# Fitting a nanobody to an Abi family protein

The surface covered by this nanobody lay mostly on helices of an Abi family protein from Photorhabdus, extending onto strands and a loop near the N-terminus. It combined hydrophobic and polar side chains with several lysines and an arginine. The structures and effects described here were predicted by a structural model and, though plausible, were not verified by experiment.

Target sequence: MAHIPYSKSHRKPIDLIGDLEEKGLNFKDKVLAEHILSFISYYRFKIYLFQFMYQNEEGKKQFLDGVFFENGLDIYRFDESLRNYIFRIIFRLEIKFRSRLDHTIPNKLQDAVFST

Starting nanobody: QVQLQESGGGLVQAGGSLRLSCAVSGSTSGVFGVDWYRQAPGKQRELVASLYDSGFTNYADSVKGRFTITRDNAKNTVYLQMNSLKPEDTAVYYCHAKELDEDDDDDFYEYWGQGTQVTVSS

Positions were numbered sequentially along each chain, without an antibody numbering scheme. Every swap was made in the binder, and each candidate was compared with the template, meaning the best design up to that point.

## 1. Positions 56 and 108

F to L at position 56 and F to L at position 108 were evaluated together, and the predicted effect on binding was unfavorable. In CDR2, F56 had rested against target I75. In CDR3, F108 had lain against target F50, M53 and K61, with a backbone hydrogen bond to K61. The model could not place the candidate reliably. Leucine is hydrophobic but lacks a broad ring, so packing may have suffered at either site.

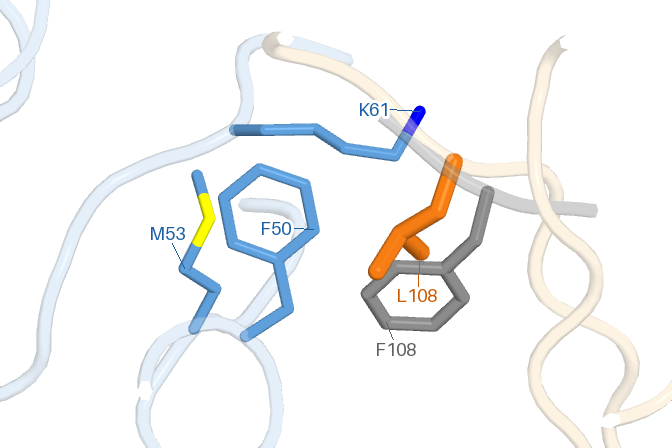
F to L at position 108 beside target F50, M53 and K61, with the old side chain gray, the new one orange and target residues blue. Here and below, any dashes link polar atoms that lie close in one sampled model; the text goes by what most predictions agree on, which may be fewer bonds.

## 2. Positions 56 and 109

With F to R at position 56 and Y to D at position 109, predicted binding seemed weaker than the template's. F56 had touched target I75, whereas Y109 in CDR3 had no persistent partner on the target. No dependable pose emerged, and the effects of the two new charges could not be separated.

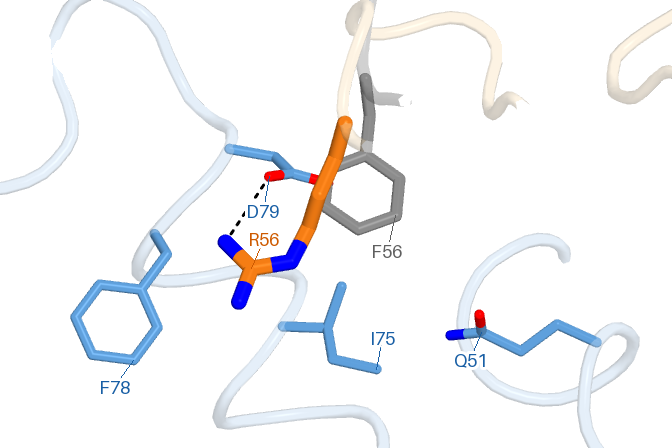
F to R at position 56, near target Q51, I75, F78 and D79.

## 3. Positions 54 and 106

Swapping S to Y at position 54 and D to W at position 106 loosened the binder's predicted hold. S54 in CDR2 had hydrogen-bonded to target D79. D106 in CDR3 had formed a salt bridge with target R11, hydrogen-bonded to Y42 and leaned on K23, although it lay near the like-charged D19. The candidate's placement was uncertain. Either large ring might have crowded a site suited to a small polar group.

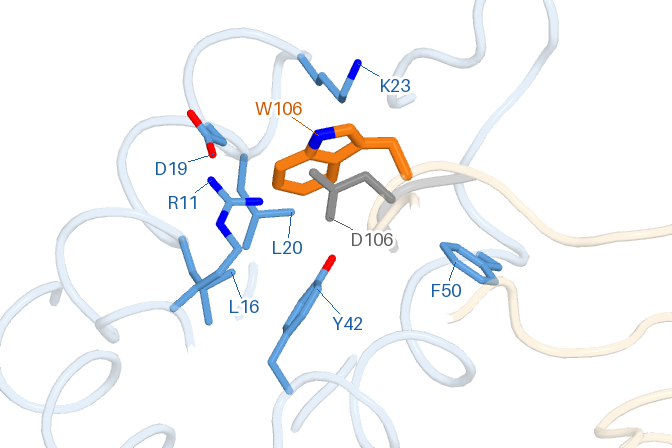
D to W at position 106, among target R11, D19, K23 and Y42.

## 4. Positions 32 and 106

F to Y at position 32, combined with D to K at position 106, gave what was probably a worse binder in the model. F32 in CDR1 had nestled against target I47 and F50. No trustworthy pose was found. Lysine at 106 might have paired with target D19, but it would also have faced the positive R11 and K23. Repulsion was plausible, though the tyrosine could have contributed.

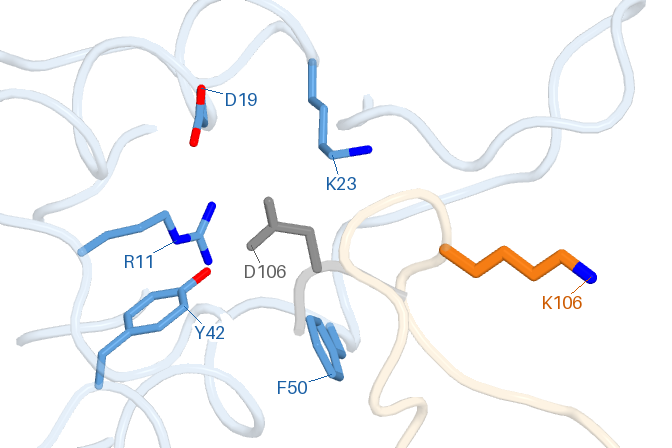
D to K at position 106, overlaid on the earlier pose near target R11, D19 and K23.

## 5. Position 32

With F to L at position 32, the binder was expected to bind less tightly. This lone swap left the model without a clear pose. Both side chains are hydrophobic, which suggested that the ring's size or shape mattered for covering target I47 and F50.

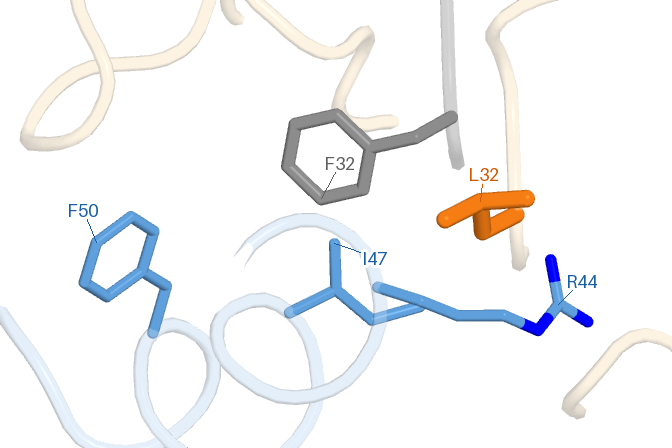
F to L at position 32, near target R44, I47 and F50.

## 6. Positions 56 and 107

F to R at position 56 with D to E at position 107 improved predicted engagement, and the candidate became the template. R56 still lay against target I75, as arginine's long hydrocarbon stem permits, and E107 in CDR3 retained the salt bridge to target K61. The pose shifted, costing binder D106 its packing on target K23 and binder E110 its salt bridge to K61. These contacts did not explain the gain, but arginine at 56 was evidently compatible with the site, despite candidate 2.

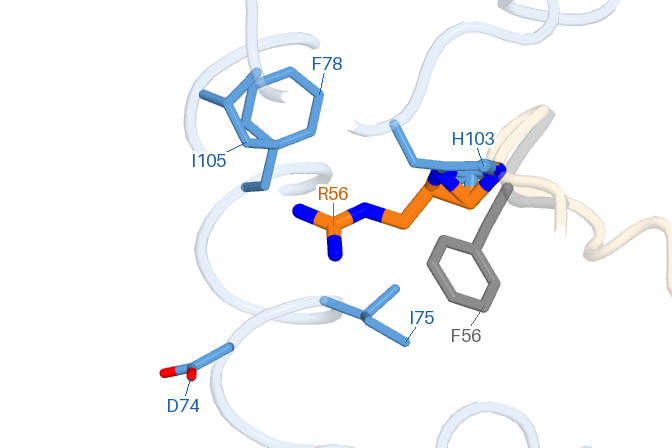
F to R at position 56, with the old binder overlaid on the new pose near target D74, I75 and F78.

## 7. Positions 32 and 51

For F to I at position 32 with L to Y at position 51, the binding prediction was strongly unfavorable. In the shifted template, F32 had touched target I47, F50 and Q51, with a backbone hydrogen bond to Q51. Binder L51 in CDR2 had made no lasting target contact. The candidate could not be positioned with confidence. Losing the ring echoed candidate 5, although the bulkier tyrosine might also have disturbed CDR2.

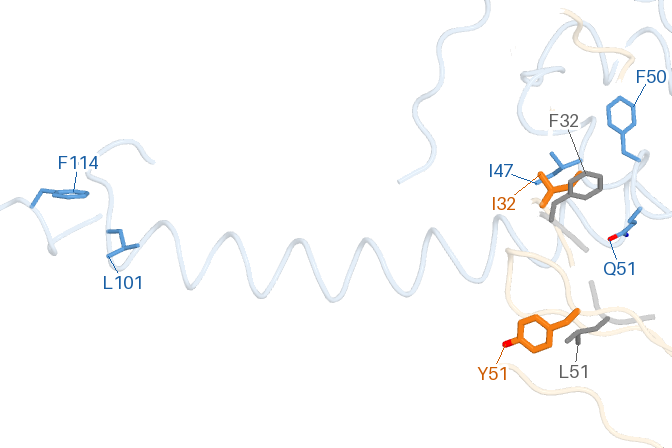
F to I at position 32 and L to Y at position 51, with target I47, F50 and Q51.

## 8. Positions 52 and 107

With Y to W at position 52 and E to D at position 107, predicted binding appeared stronger, and both swaps were carried forward. Y52 in CDR2 had rested on target Q51, while W52 also reached Y48 and I75. The restored D107 kept the salt bridge to target K61. As the pose moved, binder K98 gained a hydrogen bond to Q51 and binder E110 recovered its bridge to K61. The larger ring may have helped, but it was not tested alone here.

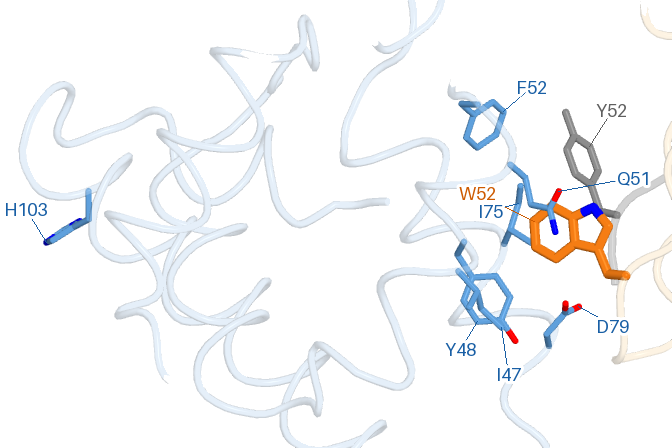
Y to W at position 52, near target Y48, Q51 and I75.

## 9. Position 100

Swapping L to K at position 100 greatly loosened the predicted hold. L100 in CDR3 had sat against target Y43 and F50, and the candidate had no reliable pose. The likely cost was placing a charge on a hydrophobic patch, with the positive target K46 nearby.

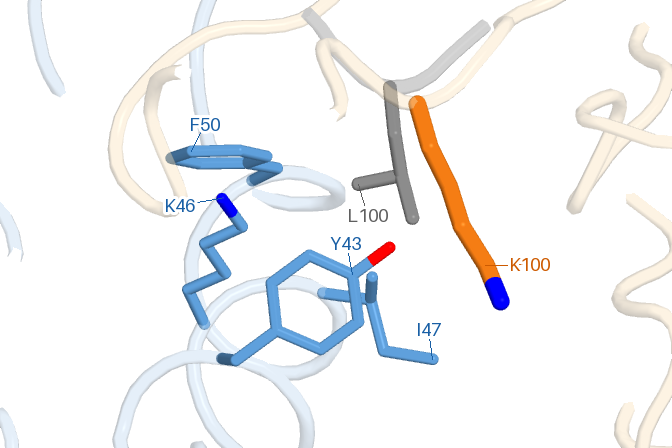
L to K at position 100, overlaid on the earlier pose near target Y43, K46, I47 and F50.

## 10. Position 108

F to E at position 108 was predicted to make a far worse binder. F108 had spanned target F50, M53 and K61, and without it the model settled on no convincing arrangement. Glutamate might have attracted K61, but probably could not replace the nonpolar packing. This agreed with candidate 1, where the ring was also removed.

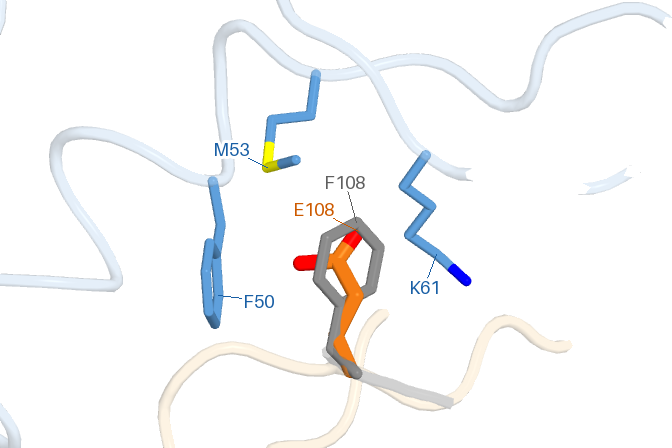
F to E at position 108, overlaid on the earlier pose beside target F50, M53 and K61.

## 11. Position 98

With K to R at position 98, tighter binding was expected, and the candidate became the template. K98 in CDR3 had hydrogen-bonded to target Q51. R98 bonded instead to the backbone of target F50, while binder R56 gained a hydrogen bond to Q51. Binder F32 lost its packing on Q51, and W52 drew away from Y48 and I75. Arginine's broad hydrogen-bonding tip may have supplied an anchor that outweighed those losses.

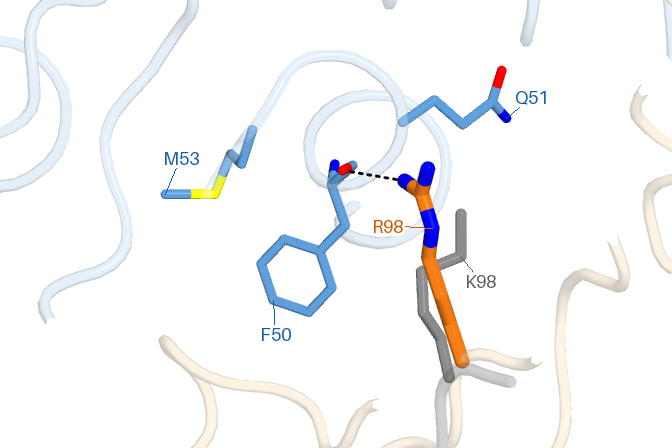
K to R at position 98, near target F50, Q51 and M53.

## 12. Positions 54 and 100

S to A at position 54 with L to K at position 100 sharply reduced predicted engagement. S54 had touched and hydrogen-bonded to target D79, and L100 had now lain against target I47 and F50. The pose was unresolved. Lysine alone had been damaging in candidate 9, so little could be learned about alanine.

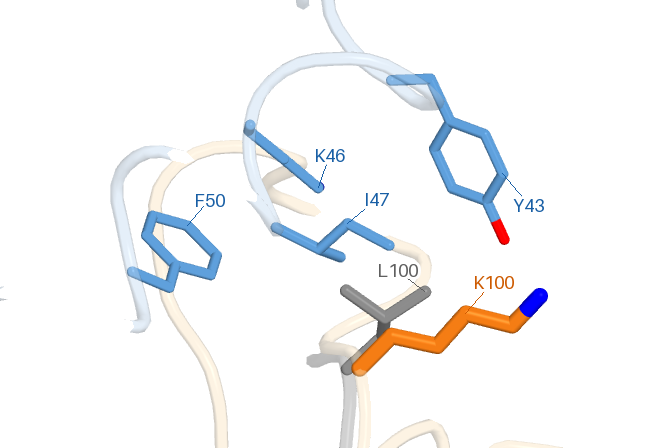
L to K at position 100, superposed on the earlier pose beside target K46, I47 and F50.

## 13. Positions 32 and 54

F to Y at position 32 and S to A at position 54 were assessed together, and the prediction for binding was unfavorable. Y32 preserved the packing on target I47 and F50. A54 still touched target D79 but had no hydroxyl to bond with it, and binder E110 lost its packing on target K61. The missing hydrogen bond was a plausible cause, as was tyrosine's added hydroxyl beside a nonpolar patch.

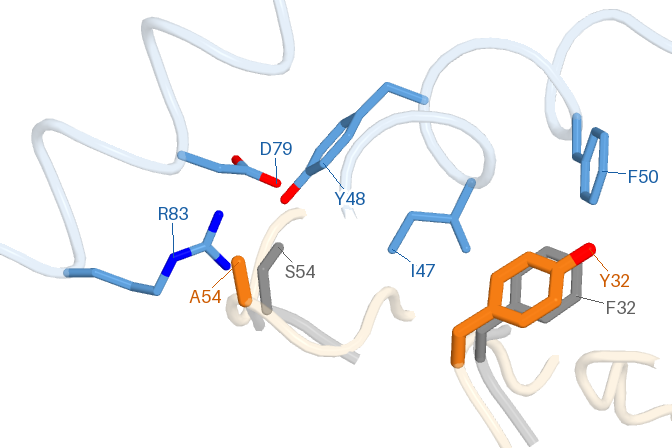
F to Y at position 32 and S to A at position 54, with target I47, F50 and D79.

## 14. Position 52

With W to F at position 52, predicted binding seemed weaker than the template's. F52 rested on target Q51 just as W52 had, but binder R98 lost its hydrogen bond to the target F50 backbone. The larger ring may therefore have helped hold neighboring groups in position.

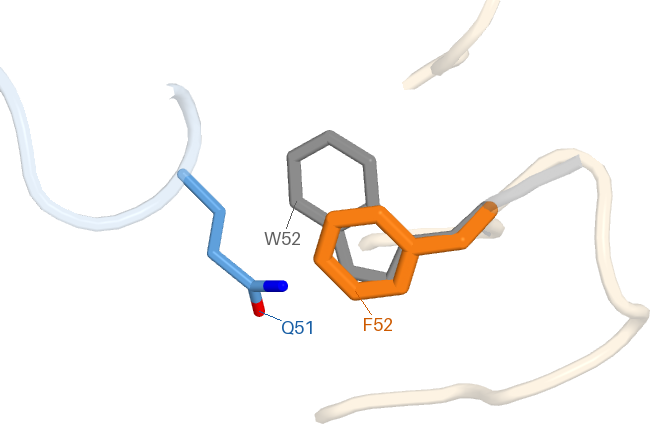
W to F at position 52, with the old binder overlaid on the new pose beside target Q51.

## 15. Positions 32 and 100

Swapping F to Y at position 32 and L to K at position 100 made the predicted hold much looser. Both original side chains had covered target I47 and F50, and the candidate could not be placed dependably. Tyrosine had kept those contacts in candidate 13, making lysine the likelier cause.

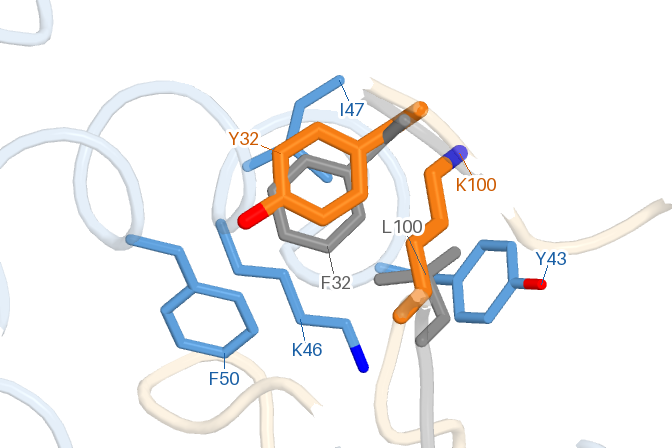
F to Y at position 32 and L to K at position 100, overlaid on the earlier pose near target I47 and F50.

## 16. Positions 100 and 102

L to K at position 100 with E to D at position 102 was probably a far worse binder, according to the model. L100 had packed against target I47 and F50, while E102 in CDR3 had touched and hydrogen-bonded to target Y43. No secure pose resulted. The shorter aspartate might have fallen short of Y43, but the lysine could have accounted for the decline by itself.

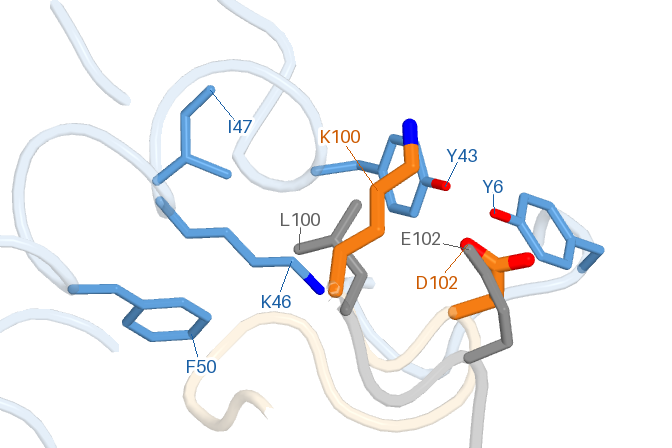
L to K at position 100 and E to D at position 102, overlaid on the earlier pose near target Y43, I47 and F50.

## What the predictions favored

Candidate 11 was the best design overall. It carried Y to W at position 52, F to R at position 56 and K to R at position 98. Its predicted binding was far better than the starting nanobody's, although the modelled interface was only moderately confident.

Final nanobody: QVQLQESGGGLVQAGGSLRLSCAVSGSTSGVFGVDWYRQAPGKQRELVASLWDSGRTNYADSVKGRFTITRDNAKNTVYLQMNSLKPEDTAVYYCHARELDEDDDDDFYEYWGQGTQVTVSS

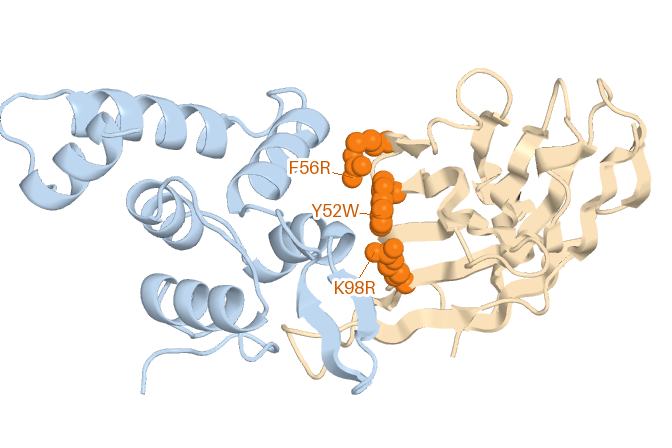
The final complex, with the target pale blue, the binder pale orange and side chains that differ from the start as orange spheres.

The predictions favored nonpolar cover for the target patch formed by I47, F50 and M53, supplied by binder F32, L100 and F108. Beside it, they preferred tryptophan at 52 against target Q51 and arginine at 98 bonded to the F50 backbone. Binder R56 lay on target I75, hydrogen-bonded to Q51 and formed a salt bridge with D79, which also accepted a hydrogen bond from the small, polar S54. Neither 54 nor 56 was varied alone.

Acidic CDR3 residues matched the target's positive charges: binder D104 with K8, D105 with K46, D106 with R11 and D107 with K61. Binder E102 bonded to target Y43. These pairings were likewise not tested singly.

The clearest swaps to avoid were those putting a charge at 100 or 108, or a smaller side chain at 32 or 52. On weaker evidence from paired swaps, the predictions also favored keeping serine at 54 and an acid at 106.